Interviewer: What surface does this nanobody cover?

Designer: A patch of helices, strands and loops on ribosomal protein S18-alanine N-acetyltransferase from Oceanospirillaceae. All structures and binding effects here are predicted by computation, not measured in a laboratory.

Interviewer: The target sequence is: METSSSIKKRPIDCTVRFAQKSDLNDILRVEQTGYPFPWSQGVFQDCFKPNYYFLVLESSAIGLMGYSVVSNIVGEAHLLNICIDDKFREQGFGQYLLEQTIAHCISDACELMLLEVRVSNGSAIHLYQKLGFTELGIRKNYYPGEGGREDALVLQLPLIQTKIDERV

The starting nanobody is: QVQLQESGGGLVQPGGSLRLSCAASGSVSRIHLEGWYRQPPGKQREWVATIFGSGTTSYADSVKGRFAISRDNAKNTVYLQMNDLKPEDTAVYYCNALQPNEDSWGQGTQVTVSS

A model of the two together, with the target as the first chain:
Amino acid sequence: METSSSIKKRPIDCTVRFAQKSDLNDILRVEQTGYPFPWSQGVFQDCFKPNYYFLVLESSAIGLMGYSVVSNIVGEAHLLNICIDDKFREQGFGQYLLEQTIAHCISDACELMLLEVRVSNGSAIHLYQKLGFTELGIRKNYYPGEGGREDALVLQLPLIQTKIDERV
Amino acid sequence: QVQLQESGGGLVQPGGSLRLSCAASGSVSRIHLEGWYRQPPGKQREWVATIFGSGTTSYADSVKGRFAISRDNAKNTVYLQMNDLKPEDTAVYYCNALQPNEDSWGQGTQVTVSS
């Protein structure tokens, strides 16, 4: 028994669930802490459409701590946004949210996850590579920036779902 | 190349338990997530559980609270503890390991839950 699970640290009592429209104000607040060019409320509102997995990380004691957005296009999952409130960064919550997001895509039989990330975002790139993402290519001048546009690194993670009807 | 071998399946009554094992050999150092899938008779293979390199686990809704995935890194073996088994859990169970740019599957082990 023992060594119990407390070491898991899962970070404090938190869970991942689908976002609801009542979360929007908290989501927008967290987005402002994470990005120089934050998404608008309208962009987040579009993410309640059926082809999105819009997830939140929350704690009953703390409230909303982060979110992720995936668009599923015919089994190709695009991770469009993932953000943790700056008060909770560097404590493993981003990795946990990303892992749960990947698991939701696996559960829905997605075959591949793709993302774009600023080439300068070394910490995010390191996390993605640690989770098995590999480089697919570069999109030049993809992101806006104050001194001009910045390239995006395109990363992929196969979420292999073996064909079930190999006999056909 | 990673080779996977499942074991521990069998016939069990409803409410019973089984523990499946998946031993990995070969180039195991690059595995970054592992999982269990099952294929019920006449149906498509479906996801059951995943364990990440961090130890984080996730489960299909149909098995939450009854199944537990775990890993023994010293033995390169992933387990699926299955409790409170039901007839609808009858399936061939497969383990899977994902490495960059490739995945590996075991040959499967049969679990049959029948009164």

Numbering runs sequentially along each chain, not by an antibody scheme. Where do they meet?

Designer: In the binder's CDR2, F52 lies against target E99 and I102, S54 and T56 hydrogen-bond to E99, and the T57 backbone bonds to Q100. Binder H32 in CDR1 meets target L131 and G132, framework W47 covers target I106 and S107, and L98 in CDR3 rests on target P158.

Interviewer: How does the first candidate, S54→G with N101→L, fare?

Designer: It is predicted to weaken binding. Glycine removes the hydroxyl that bonds to target E99, while leucine replaces an amide grazing target T134, Q156 and P158. No reliable pose emerges, so the new contacts are unknown.

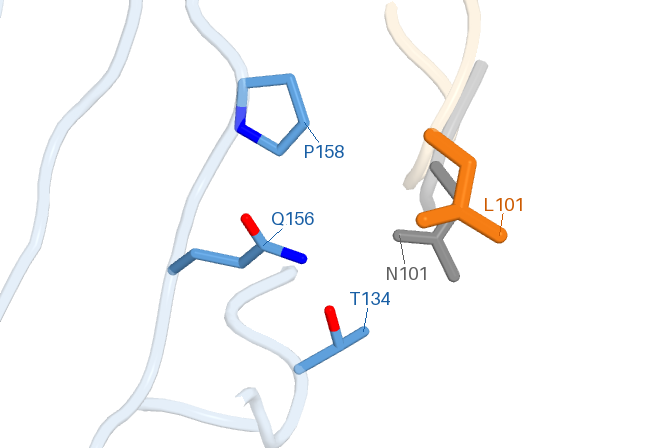
N101→L overlaid on the earlier pose, with the old side chain gray, the new one orange, and target T134, Q156 and P158 blue. Each close-up shows one of several predicted models, with close polar atoms joined by dashes; the text counts only contacts that most of the models share.

Interviewer: What about T50→N, F52→W and S54→A?

Designer: A predicted loss. Binder T50 only brushes target I106, but alanine cannot keep the bond to E99, and tryptophan may be too bulky against E99 and I102. Without a dependable pose, that remains inference.

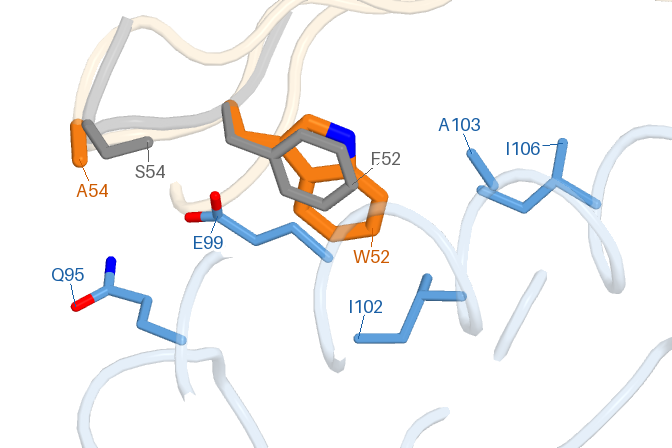
F52→W and S54→A on the earlier pose, near target E99, I102 and I106.

Interviewer: And T50→H, S54→I and D103→P?

Designer: They are expected to reduce affinity. Isoleucine offers target E99 no hydrogen bond, histidine adds bulk near target I106, and proline constrains CDR3 near target I160. The binder's placement is uncertain, and any of them could contribute.

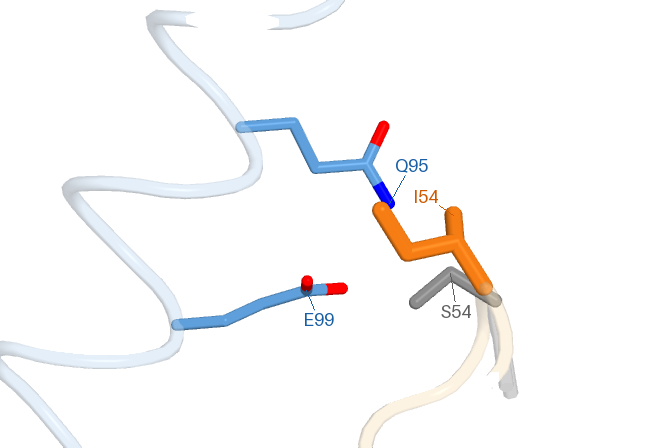
S54→I on the earlier pose, beside target Q95 and E99.

Interviewer: What happens with H32→N and F52→K?

Designer: The pair is computed to be unfavorable. Both substitutions remove rings that lie against the target. Lysine might seem a partner for target E99, but no trustworthy pose supports that pairing.

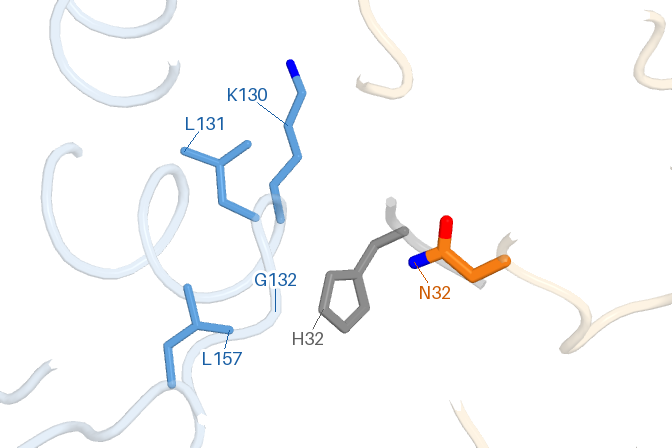
H32→N on the earlier pose, near target L131, G132 and L157.

Interviewer: How about H32→T, F52→N and N101→D?

Designer: This candidate is expected to hurt. Small polar groups replace the same rings, probably covering target L131 and I102 less well, and aspartate adds charge near target T134. The new arrangement is unresolved.

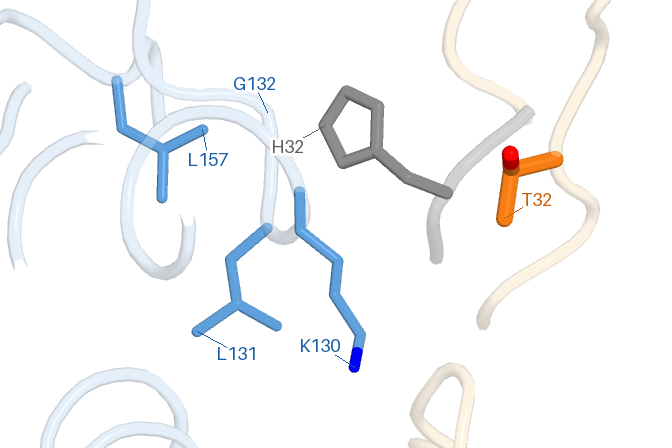
H32→T on the earlier pose, near target L131, G132 and L157.

Interviewer: And S54→D with D103→L?

Designer: Binding is predicted to weaken. Aspartate puts a negative charge where serine bonds to target E99, so repulsion is plausible. Leucine could suit target I160, but there is no firm pose to judge from.

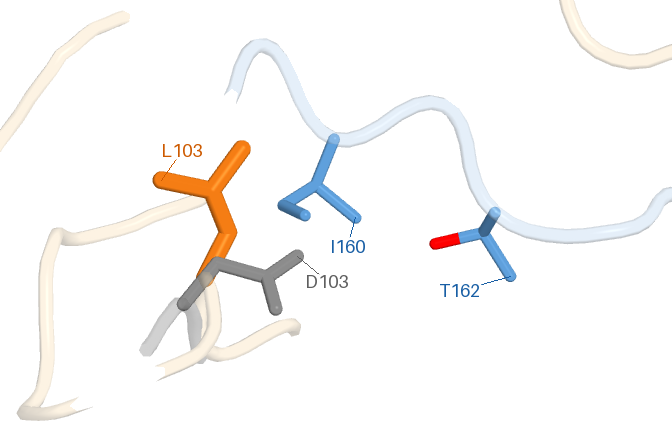
D103→L on the earlier pose, beside target I160 and T162.

Interviewer: What does T56→I do alone?

Designer: It brings a predicted loss. Threonine rests against target Y96 and E99 and hydrogen-bonds to the latter. Isoleucine keeps the branching but lacks the hydroxyl, suggesting that this group matters, though the resulting pose is uncertain. The starting nanobody remains the best design so far.

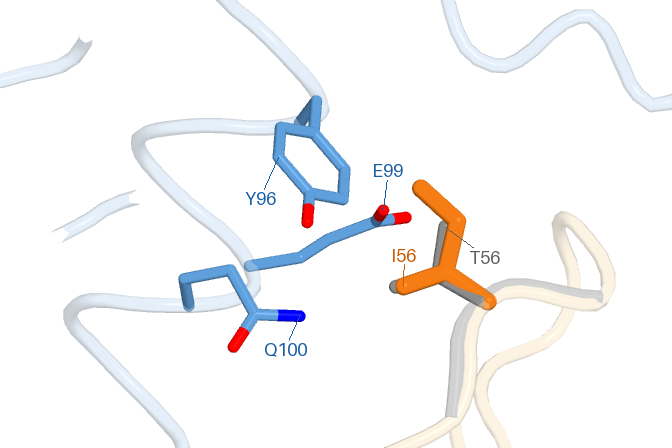
T56→I on the earlier pose, among target Y96, E99 and Q100.

Interviewer: What about H32→F, S58→A and D103→Q?

Designer: They are expected to enhance affinity greatly, and all carry forward. Binder F32 retains the contacts with target L131 and G132 and also reaches L157, as suits a larger, nonpolar ring. Where D103 only skims target I160, Q103 lies against it and hydrogen-bonds to the backbone of L159 and Q161; its longer side chain can both donate and accept. Binder position 58 stays marginal beside target Q100 and A103. No substitution can take the credit alone.

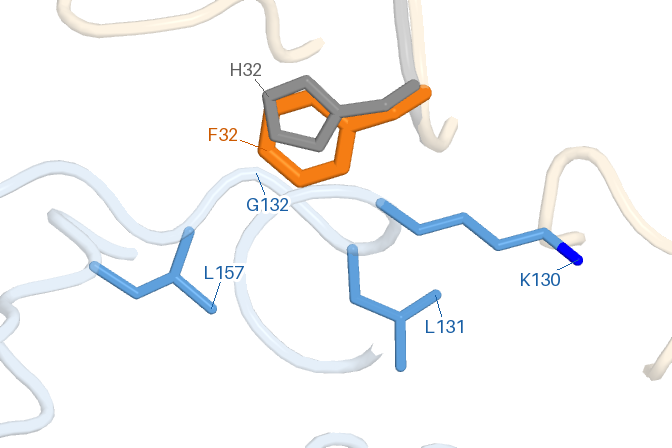
H32→F beside target K130, L131, G132 and L157.

Interviewer: On that background, what does L98→F do?

Designer: It is predicted to strengthen binding, making this the best design so far. Leucine by now only grazes target P158, whereas phenylalanine settles against target L159. Binder N101 also gains contact with target T134. The larger ring probably fills this nonpolar region better.

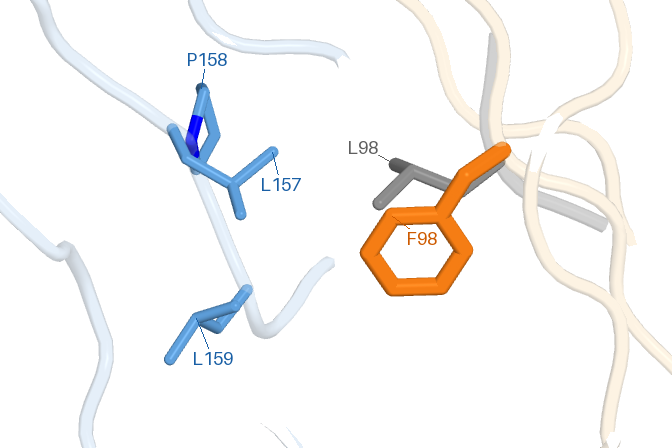
L98→F beside target L157, P158 and L159.

Interviewer: And F32→Y, T56→S and N101→G?

Designer: Together they are computed to be unfavorable, so none is kept. Tyrosine maintains the ring's contacts. Serine still bonds to target E99 but loses threonine's packing there and against Y96. Glycine gives up both a hydrogen bond and packing with target T134, a plausible cost that this candidate doesn't isolate.

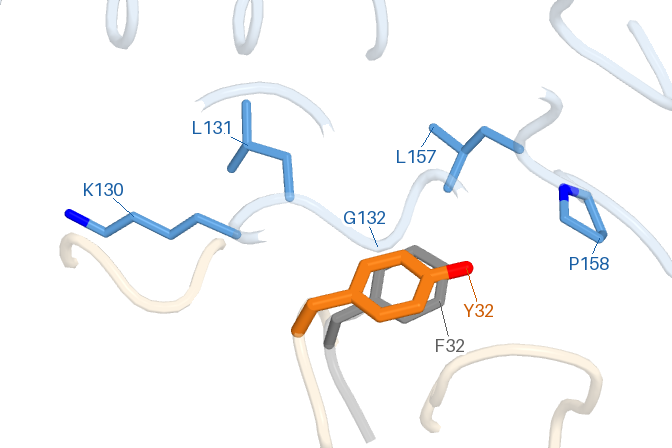
F32→Y near target L131, G132, L157 and P158.

Interviewer: How do F52→T and F98→D fare?

Designer: They give a large predicted loss. One ring leaves target E99 and I102, and the other gives way to a charge beside nonpolar target L159. No credible pose results, perhaps because so much hydrophobic contact disappears.

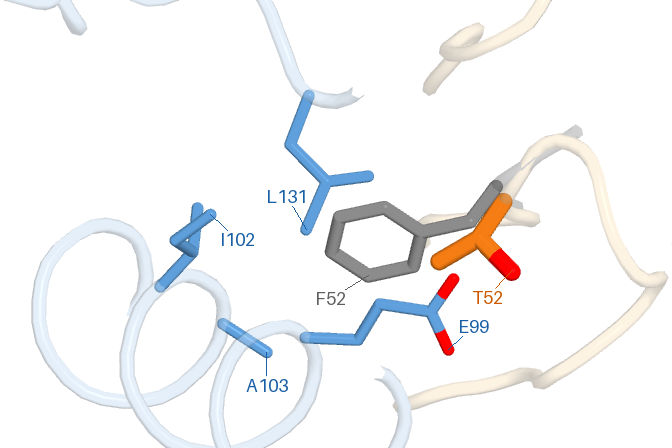
F52→T on the earlier pose, near target E99, I102 and A103.

Interviewer: What about V28→T with T56→S?

Designer: This pair is expected to help, and both join the best design so far. Binder position 28 has no lasting target contact either way. S56 keeps the bond to target E99 and, here, the contact with Y96, while losing packing against E99. These contacts don't explain the gain.

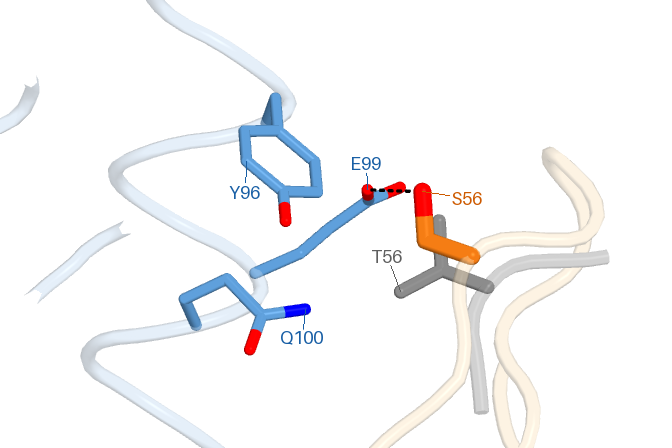
T56→S among target Y96, E99 and Q100.

Interviewer: And R30→G?

Designer: Predicted binding is essentially unchanged, so arginine stays. Neither residue at this CDR1 position consistently touches the target.

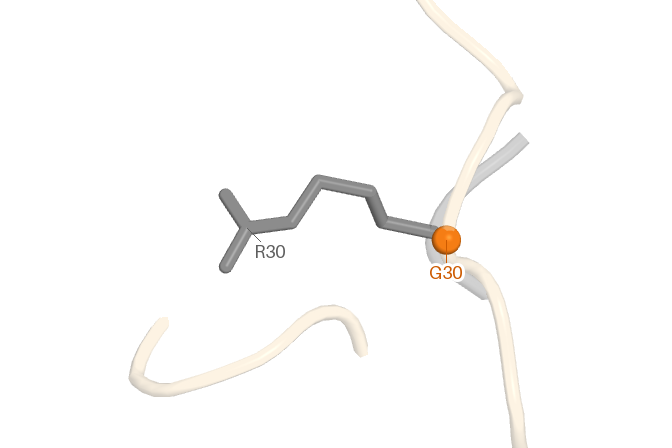
R30→G, with no target residue close enough to draw.

Interviewer: What does E102→R do?

Designer: It is computed to be neutral and isn't kept. The charge reverses in CDR3, but neither side chain steadily engages the target.

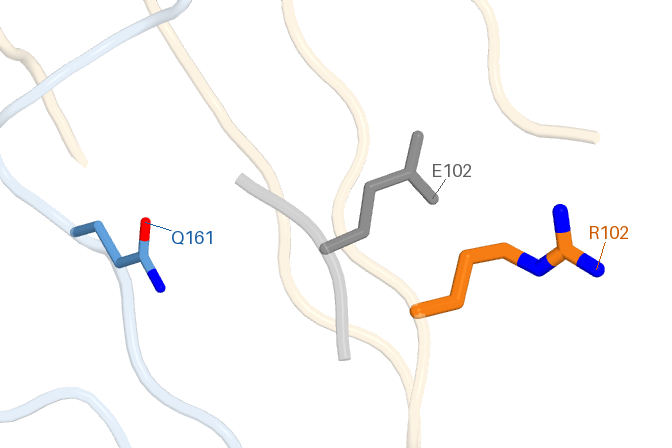
E102→R near target Q161.

Interviewer: And R30→G together with E102→R?

Designer: Expected affinity stays about the same. Both positions still lack a stable target partner, and neither substitution carries forward.

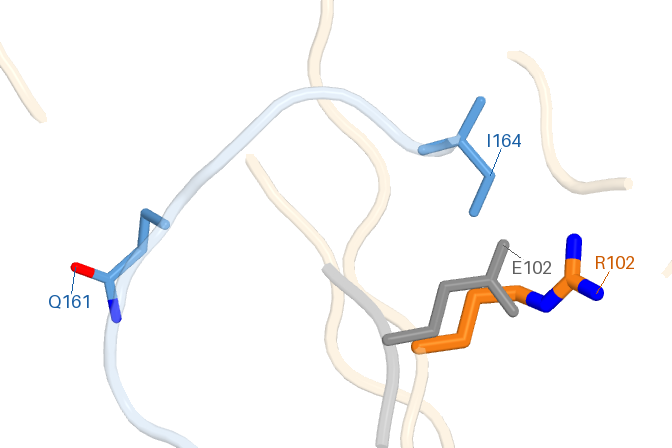
E102→R near target Q161 and I164.

Interviewer: Which design is best overall?

Designer: The one carrying V28→T, H32→F, T56→S, S58→A, L98→F and D103→Q, a large predicted gain over the start, with a confidently modelled interface.

Its sequence is: QVQLQESGGGLVQPGGSLRLSCAASGSTSRIFLEGWYRQPPGKQREWVATIFGSGSTAYADSVKGRFAISRDNAKNTVYLQMNDLKPEDTAVYYCNAFQPNEQSWGQGTQVTVSS

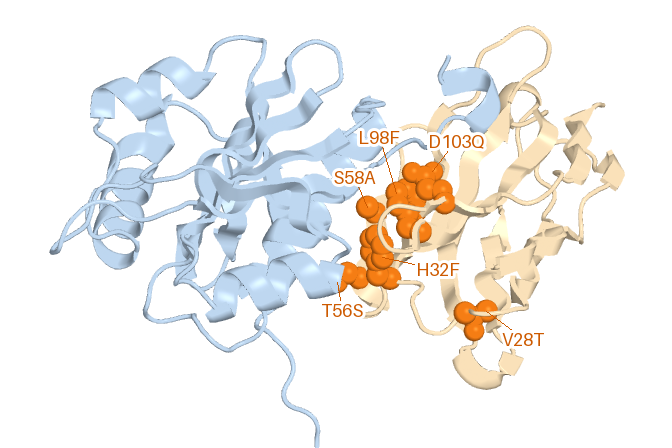
The final complex, with the target pale blue, the binder pale orange, and side chains that differ from the start as orange spheres.

Interviewer: What does this target want from a binder?

Designer: The predictions favor aromatic rings over its nonpolar patches: binder F32 against target L131, G132 and L157, F52 against E99, I102 and A103, and F98 against L159. Binder L33 and W47 cover target I106.

Around these, they favor small hydroxyl side chains at binder 54 and 56 for target E99, and the binder's T57 backbone bond to target Q100. Amides suit binder 101 and 103, bonding to target T134 and the L159 backbone respectively.

They disfavor removing those hydroxyls, placing an acid beside target E99, or trading the rings for small polar or charged groups, although most of that evidence comes from combined substitutions. The changes at binder 30 and 102, which lack steady contacts, make little predicted difference.